User: Which surface of the target does this nanobody cover? The target is the FCP1 homology domain of the Arabidopsis thaliana ubiquitin-like domain-containing CTD phosphatase.

Target: CRQGKKLLVLDIDYTLFDHRSTAENPLQLMRPYLHEFLTAAYAEYDIMIWSATSMKWVELKMTELGVLNNPNYKVTALLDHLAMITVQSDTRGIFDCKPLGLIWALLPEFYNPGNTIMFDDLRRNFVMNPQNGLTIKPFRKAHANRDTDQELVKLTQYLLTI

Starting nanobody: QVQLQESGGGLVQPGGSLRLSCAASGFTFSDYWMYWVRQAPEKGLEWVSTISFSGTVKYYKDSVKGRFTVSRDNAKNTLYLQMNSLKPEDAAQYYCAKIPPGIIFPGHVEVEGLYRGQGTQVTVSS

Predicted complex (target, then binder):
């Protein structure tokens, strides 16, 4: 954690990586400009990854994509499904979400609602903190879309403006 | 019962070496990233090193990089810290530690409330 930095919380599946397509090299399923995006964001943001999957899958995927040991940025924390909470909604039934309040309670000297943003392709994940979330266009069908997807370039420009 | 038992500390001369061990029980050791932290008298806890589930990803505090090597043996439920070229400023109580499931810190760990053992003392005398 770096004093005075903002916080960026990122999903993996369909946000940074296409987990439903197949490829011999998993880098073919990585969203374009991922490392450029994280490098640029790291100048002003600490980076956390929060996935609805298991921690071992998160470690494996972030290692395979070159995220965990990248020389140009650091990942502050990884969170998995065990950090999520179950909520009940009259309209959506029972589902899990990613409460940013967990992070603010653990690290109150660094992060708060005023300096935290979450990118996730599923709006329901930030139902507890709707003012802190931005719904990301899902990166599906990587083989068809990887040559034209520029969402992380646009998000880089957004993060540098706010 | 979660238990972490550190051993291998002692008195060494500057430039000497020690190998610390941490015996883990009461939890599935291979499901946790593990941490080494240390505390000198009247100082706060200081992060030293971090190691991933399988031991393939390792992180070190800058002042110990190149001198200390963290490793683990998941078959023996044991965490290790090889400390070479010891300096007087390395003298401290050394602890192995883990955090609750759901979050890990790949690198420098900041949270209070780490679960740690009783520690093992490292003393470096000129």
């Amino acid at each position: 954690c770096r004093q005075g930095k903002k916080l960026l919380v990122l999903d993996i599946d369909y946000t940074l990586f296409d987990h439903r397509s197949t490829a011999e090299n998993p880098l073919q399923l990585m969203r374009p400009y991922l490392h450029e995006f994280l490098t640029a964001a790291y100048a002003e943001y600490d980076i956390m990854i929060w996935s609805a999957t298991s921690m071992k899958w998160v470690e494996l995927k972030m290692t395979e994509l070159g995220v965990l040991n990248n020389p140009n940025y650091k990942v502050t924390a990884l969170l998995d499904h065990l950090a999520m909470i179950t909520v009940q909604s009259d309209t959506r039934g029972i589902f899990d979400c990613k409460p940013l309040g967990l992070i603010w309670a653990l690290l109150p000297e660094f992060y708060n609602p005023g300096n935290t943003i979450m990118f996730d392709d599923l709006r329901r994940n930030f139902v507890m903190n709707p003012q802190n979330g931005l719904t990301i266009k899902p990166f599906r069908k990587a083989h068809a879309n990887r040559d034209t997807d520029q969402e992380l370039v646009k998000l880089t420009q957004y993060l540098l403006t706010i | 019962q979660v238990q972490l038992q550190e051993s291998g500390g002692g008195l060494v001369q500057p430039g000497g070496s020690l190998r610390l061990s941490c015996a883990a029980s009461g939890f599935t050791f291979s499901d946790y990233w593990m941490y080494w932290v240390r505390q000198a008298p009247e100082k706060g806890l200081e992060w030293v090193s971090t190691i991933s589930f399988s031991g393939t990803v390792k992180y070190y505090k800058d002042s110990v990089k190149g001198r200390f090597t963290v490793s683990r043996d998941n078959a023996k439920n044991t965490l290790y810290l090889q400390m070479n070229s010891l300096k007087p400023e390395d003298a401290a109580q050394y602890y192995c530690a883990k955090i609750p499931p759901g979050i890990i810190f790949p690198g420098h760990v900041e949270v209070e409330g780490l679960y740690r053992g009783q520690g093992t003392q490292v003393t470096v005398s000129s």

Model: It covers a largely hydrophobic strand, target residues Ala77 to Leu79, with nearby loops and a helix bearing Met55, Lys56 and Glu59. All structures and binding outcomes here are computed predictions, not measurements. Numbering runs sequentially along each chain, without an antibody scheme.

User: Binder Ile104, in CDR3, touches target Met55 and Leu78. Can the Ile104→Val mutant out-bind the start?

Model: Yes, it is predicted to, and it becomes the reference on which substitutions are made. Valine keeps both contacts and the backbone hydrogen bond to Leu78, which binder Trp33 now also reaches. A smaller side chain may allow a closer fit.

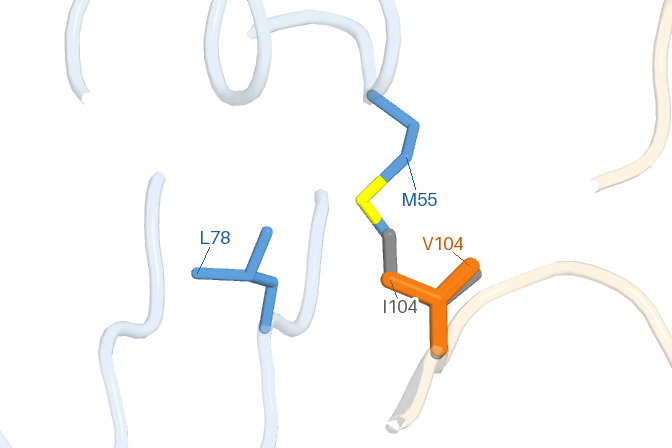
Ile104→Val beside target Met55 and Leu78, with the old side chain gray, the new one orange and target residues blue. These views use one predicted model apiece and draw its polar contacts as dashes; a bond that most other predictions lack is treated as absent in the text.

User: Binder Phe53, in CDR2, lies against target Met55, Lys56 and Glu59, and binder Ile103 against target Ala77 and Leu79. Is Phe53→Trp with Ile103→Val likely to strengthen binding?

Model: No, the pair is predicted to weaken it. Tryptophan hydrogen-bonds to Glu59 but leaves Met55, while valine loses Ala77. Either substitution could be responsible.

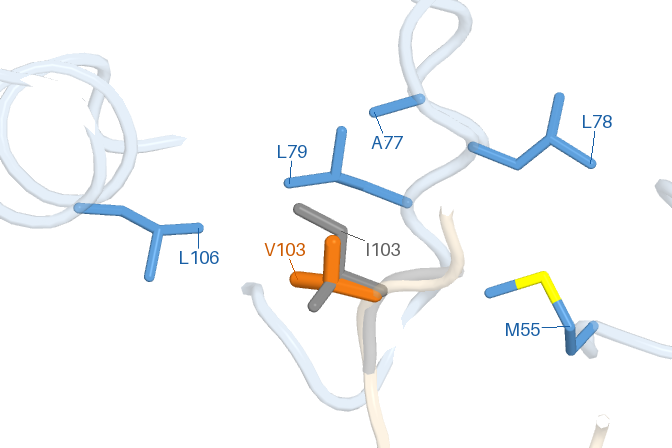
Ile103→Val near target Ala77 and Leu79.

User: Hypothetically, would Phe53→Ser, removing that ring from the target helix, make binding worse or better?

Model: Neither, by prediction. Binder Ser53 and Ser54 both gain hydrogen bonds to target Glu59, perhaps offsetting the lost packing.

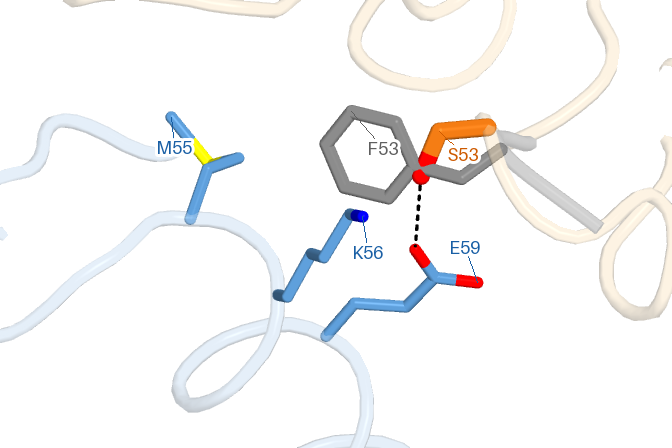
Phe53→Ser beside target Met55, Lys56 and Glu59.

User: Binder Val104 touches target Met55 and Leu78, and binder Pro106 meets target Leu68, Ala77 and Leu78. Which direction does binding move with Val104→Leu and Pro106→Trp?

Model: Sharply downward in the prediction. Leucine keeps its backbone bond to Leu78 but loses the packing there, and tryptophan trades Ala77 for target Val75. Added bulk or the loss of proline's rigidity may disturb the loop.

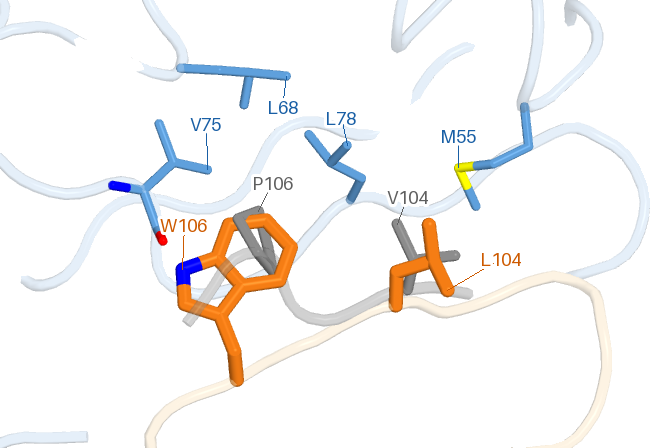
Val104→Leu and Pro106→Trp near target Met55, Leu68, Val75 and Leu78, with the old binder overlaid on the new pose.

User: Binder Tyr59 hydrogen-bonds to the backbone of target Leu68, while binder Ile103 rests on target Ala77 and Leu79. Can Tyr59→Phe with Ile103→Trp beat the reference?

Model: No, the predicted result is a tie. Phenylalanine gives up the bond but rests against target Leu68 and Asn69, and tryptophan spans target Leu79 and Leu106. Gains and losses may balance.

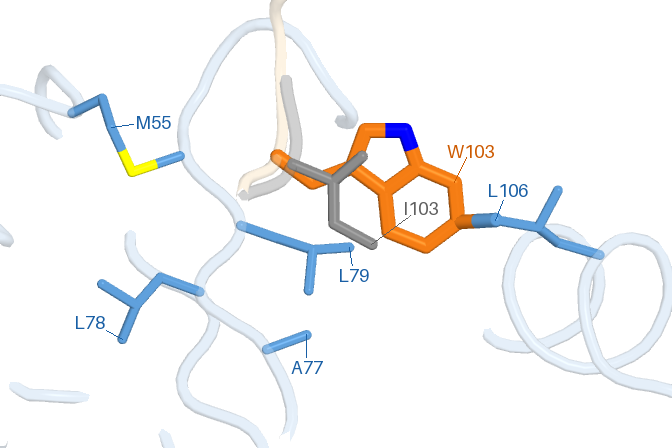
Ile103→Trp near target Ala77, Leu79 and Leu106.

User: Binder Glu110 touches target Cys1 and Phe110, and binder Val104 sits against target Met55 and Leu78. Are Val104→Asp and Glu110→Arg together likely to strengthen binding?

Model: No, the expected effect is neutral. Aspartate retains only the backbone bond to Leu78. Arginine forms a salt bridge with target Glu109, bonds to target Leu106's backbone and touches neighboring Leu107, possibly compensating.

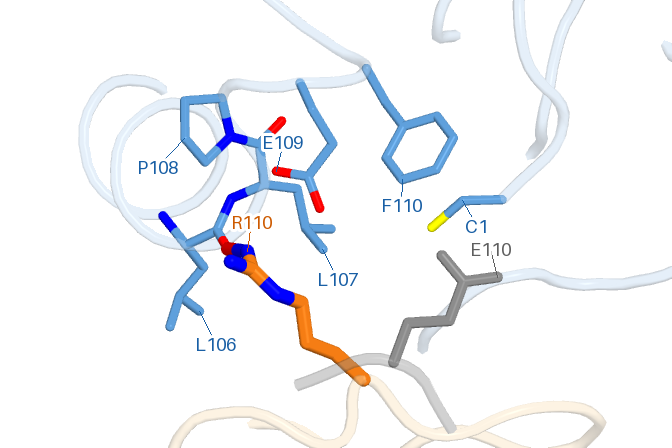
Glu110→Arg near target Cys1, Leu106, Leu107 and Glu109.

User: Binder Trp33, in CDR1, contacts target Leu78 and Glu59, hydrogen-bonding to the latter. Would Trp33→Tyr make binding worse or better?

Model: Neither, as modelled. Tyrosine preserves the Glu59 interactions, which may be enough, although the Leu78 contact goes, as does the salt bridge from binder Asp31 to target Lys56.

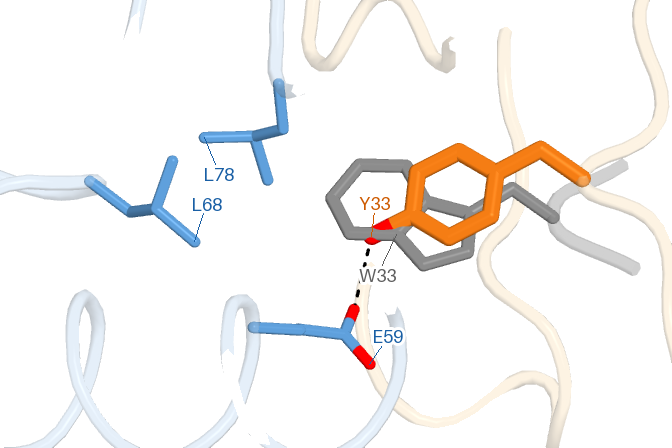
Trp33→Tyr beside target Glu59, Leu68 and Leu78.

User: Which way does binding move with Phe53→Tyr, adding a hydroxyl to the ring that covers target Met55, Lys56 and Glu59?

Model: Predicted binding moves downward. Tyrosine bonds to the Lys56 backbone but leaves Met55. Serine loses that contact without penalty, so the trouble may be fitting a side chain larger than phenylalanine.

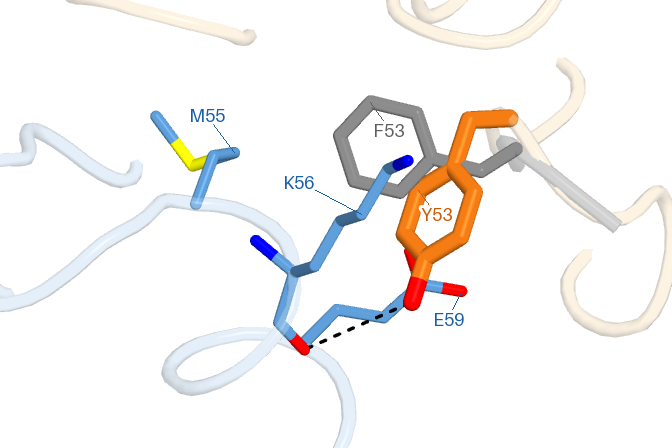
Phe53→Tyr beside target Met55, Lys56 and Glu59.

User: With binder Phe53 on that helix and binder Glu110 against target Cys1 and Phe110, can a Phe53→Ile, Glu110→Val mutant out-bind the reference?

Model: Yes, it is predicted to, and both substitutions carry forward. Isoleucine holds target Met55 and Lys56 while its backbone bonds to target Glu59, as does binder Ser54. Val110 has no lasting contact. CDR2 may settle better around Glu59, though removing the charge at 110 could also matter.

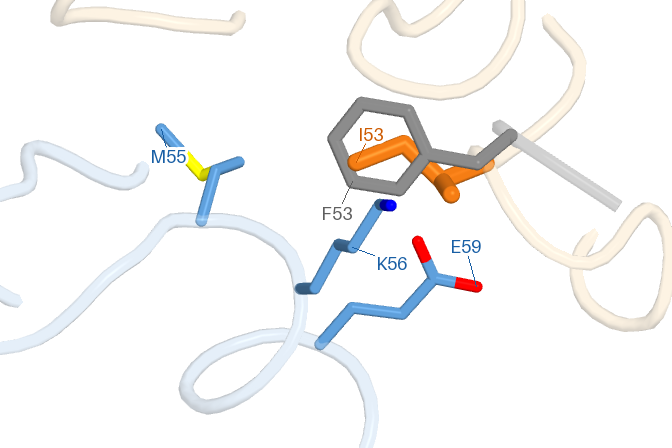
Phe53→Ile beside target Met55, Lys56 and Glu59.

User: Binder Ile99 has no stable target partner, whereas binder Phe105 meets target Ala77, Leu106 and Leu107. Is Ile99→Leu with Phe105→Leu likely to strengthen binding?

Model: Yes, likely, according to the prediction, making this the new reference. Leu99 still has no partner, Leu105 keeps Ala77 and Leu106, and binder Ile103 shifts from the strand to target Leu102. CDR3 may repack more comfortably, but neither substitution can be credited alone.

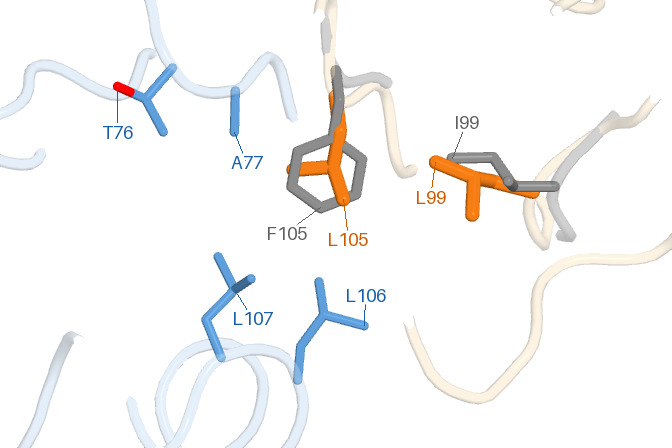
Ile99→Leu and Phe105→Leu with target Ala77, Leu106 and Leu107.

User: Binder Val57 and Val111 touch target Leu68 and Leu106, respectively. Hypothetically, would Val57→His with Val111→Arg be worse or better?

Model: Neither, in computed terms. Histidine keeps Leu68 and hydrogen-bonds to target Thr63, while arginine loses its hold and binder Tyr59 loses its bond. These changes may cancel.

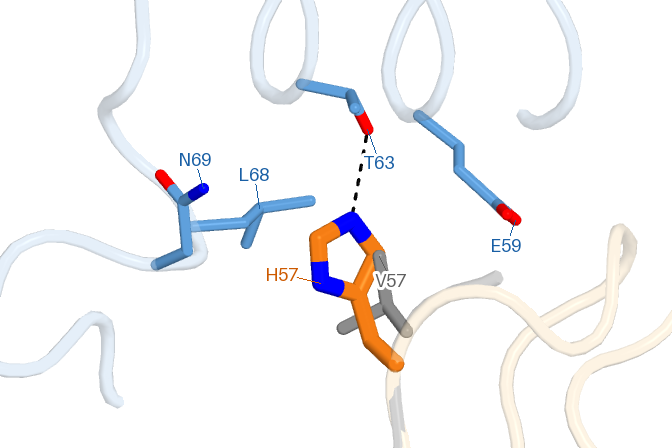
Val57→His near target Thr63 and Leu68.

User: Binder Ile53 engages target Met55, Lys56 and Glu59, and binder Pro101 touches target Leu82. Where does binding go with Ile53→Glu and Pro101→Ile?

Model: Steeply downward, the prediction says. Ile101 retains Leu82, but Glu53 brings a negative charge close to Glu59, which loses hydrogen bonds from binder Trp33 and the Ser54 backbone. Repulsion is a plausible cause, though losing proline may contribute.

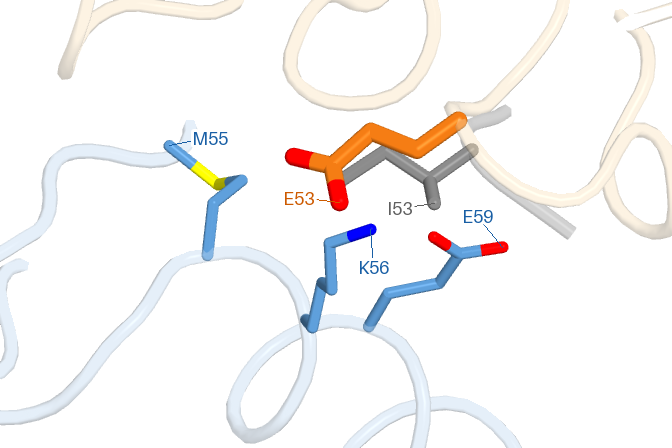
Ile53→Glu beside target Met55, Lys56 and Glu59.

User: Binder His108 only grazes target Cys1. Can the His108→Phe mutant out-bind the reference?

Model: No, it is predicted to tie. Phenylalanine finds no consistent partner, suggesting a peripheral position.

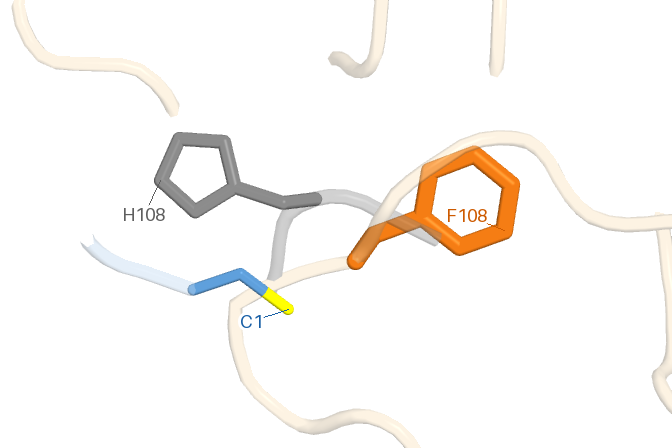
His108→Phe with target Cys1.

User: Binder Ser52 nestles against target Glu59 and hydrogen-bonds to it. Is Ser52→Asn likely to strengthen binding when combined with His108→Phe, near target Cys1?

Model: No, predicted binding is far weaker. Asparagine still bonds to Glu59 and Phe108 touches Cys1, but binder Asp31 loses its salt bridge, and binder Trp33 loses its Glu59 bond and its contact with target Leu78. Since His108→Phe alone is neutral, asparagine is the likely cause, perhaps by crowding its neighbors.

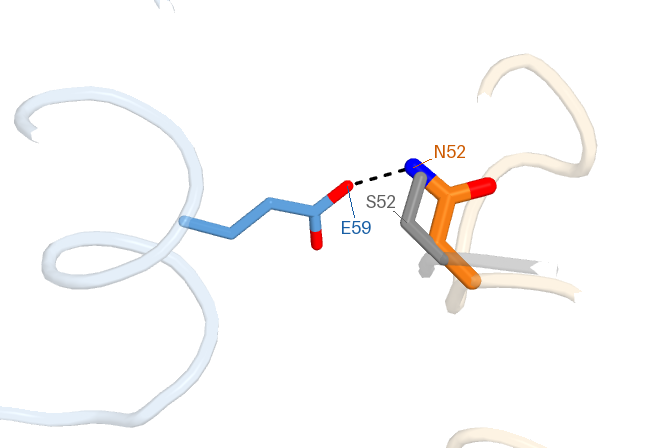
Ser52→Asn beside target Glu59.

User: Binder Val111 leans on target Leu106. Would Val111→Glu make binding worse or better?

Model: Neither, by prediction. Glutamate lets go of Leu106, but binder Ile103 and Val110 reach it, possibly covering the loss.

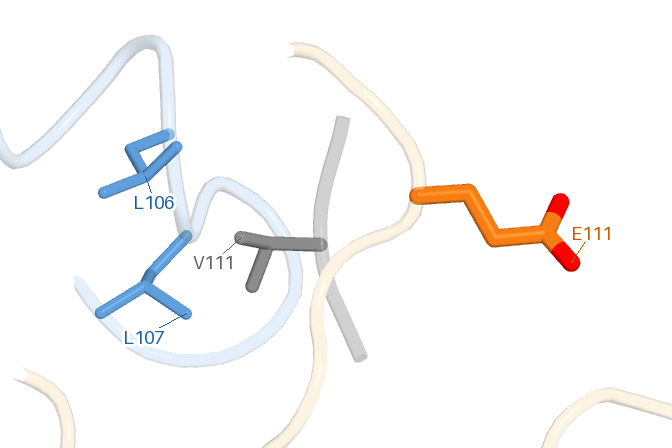
Val111→Glu with target Leu106 and Leu107.

User: Which design is best overall?

Model: The mutant carrying Phe53→Ile, Ile99→Leu, Ile104→Val, Phe105→Leu and Glu110→Val. It is predicted to bind far better than the start, with a confidently modelled interface.

Its sequence: QVQLQESGGGLVQPGGSLRLSCAASGFTFSDYWMYWVRQAPEKGLEWVSTISISGTVKYYKDSVKGRFTVSRDNAKNTLYLQMNSLKPEDAAQYYCAKLPPGIVLPGHVVVEGLYRGQGTQVTVSS

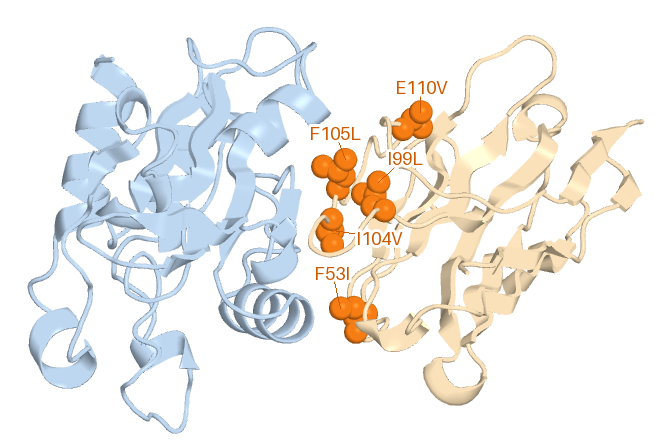
The final complex, with the target pale blue, the binder pale orange and side chains differing from the start as orange spheres.

User: What does this target want from a binder?

Model: The predictions favor two anchors. At the target helix, Glu59 takes hydrogen bonds from an aromatic donor at binder position 33 and small serines at 52 and 54. A moderately sized hydrophobic residue at 53 covers target Met55 and Lys56, with binder Asp31 pairing with that lysine.

Along the strand, the backbones of binder Gly102 and Val104 bond to target Asp80 and Leu78. A compact side chain is favored at 104, with hydrophobic neighbors at 103 and 105 reaching target Leu102, Ala77 and Leu106. Binder positions 108 and 111 appear tolerant.

The predictions argue against tyrosine at 53 and probably asparagine at 52. On evidence from paired substitutions only, they also discourage tryptophan or negative charge at 53, leucine at 104, and replacing binder Pro101 or Pro106 with bulkier residues.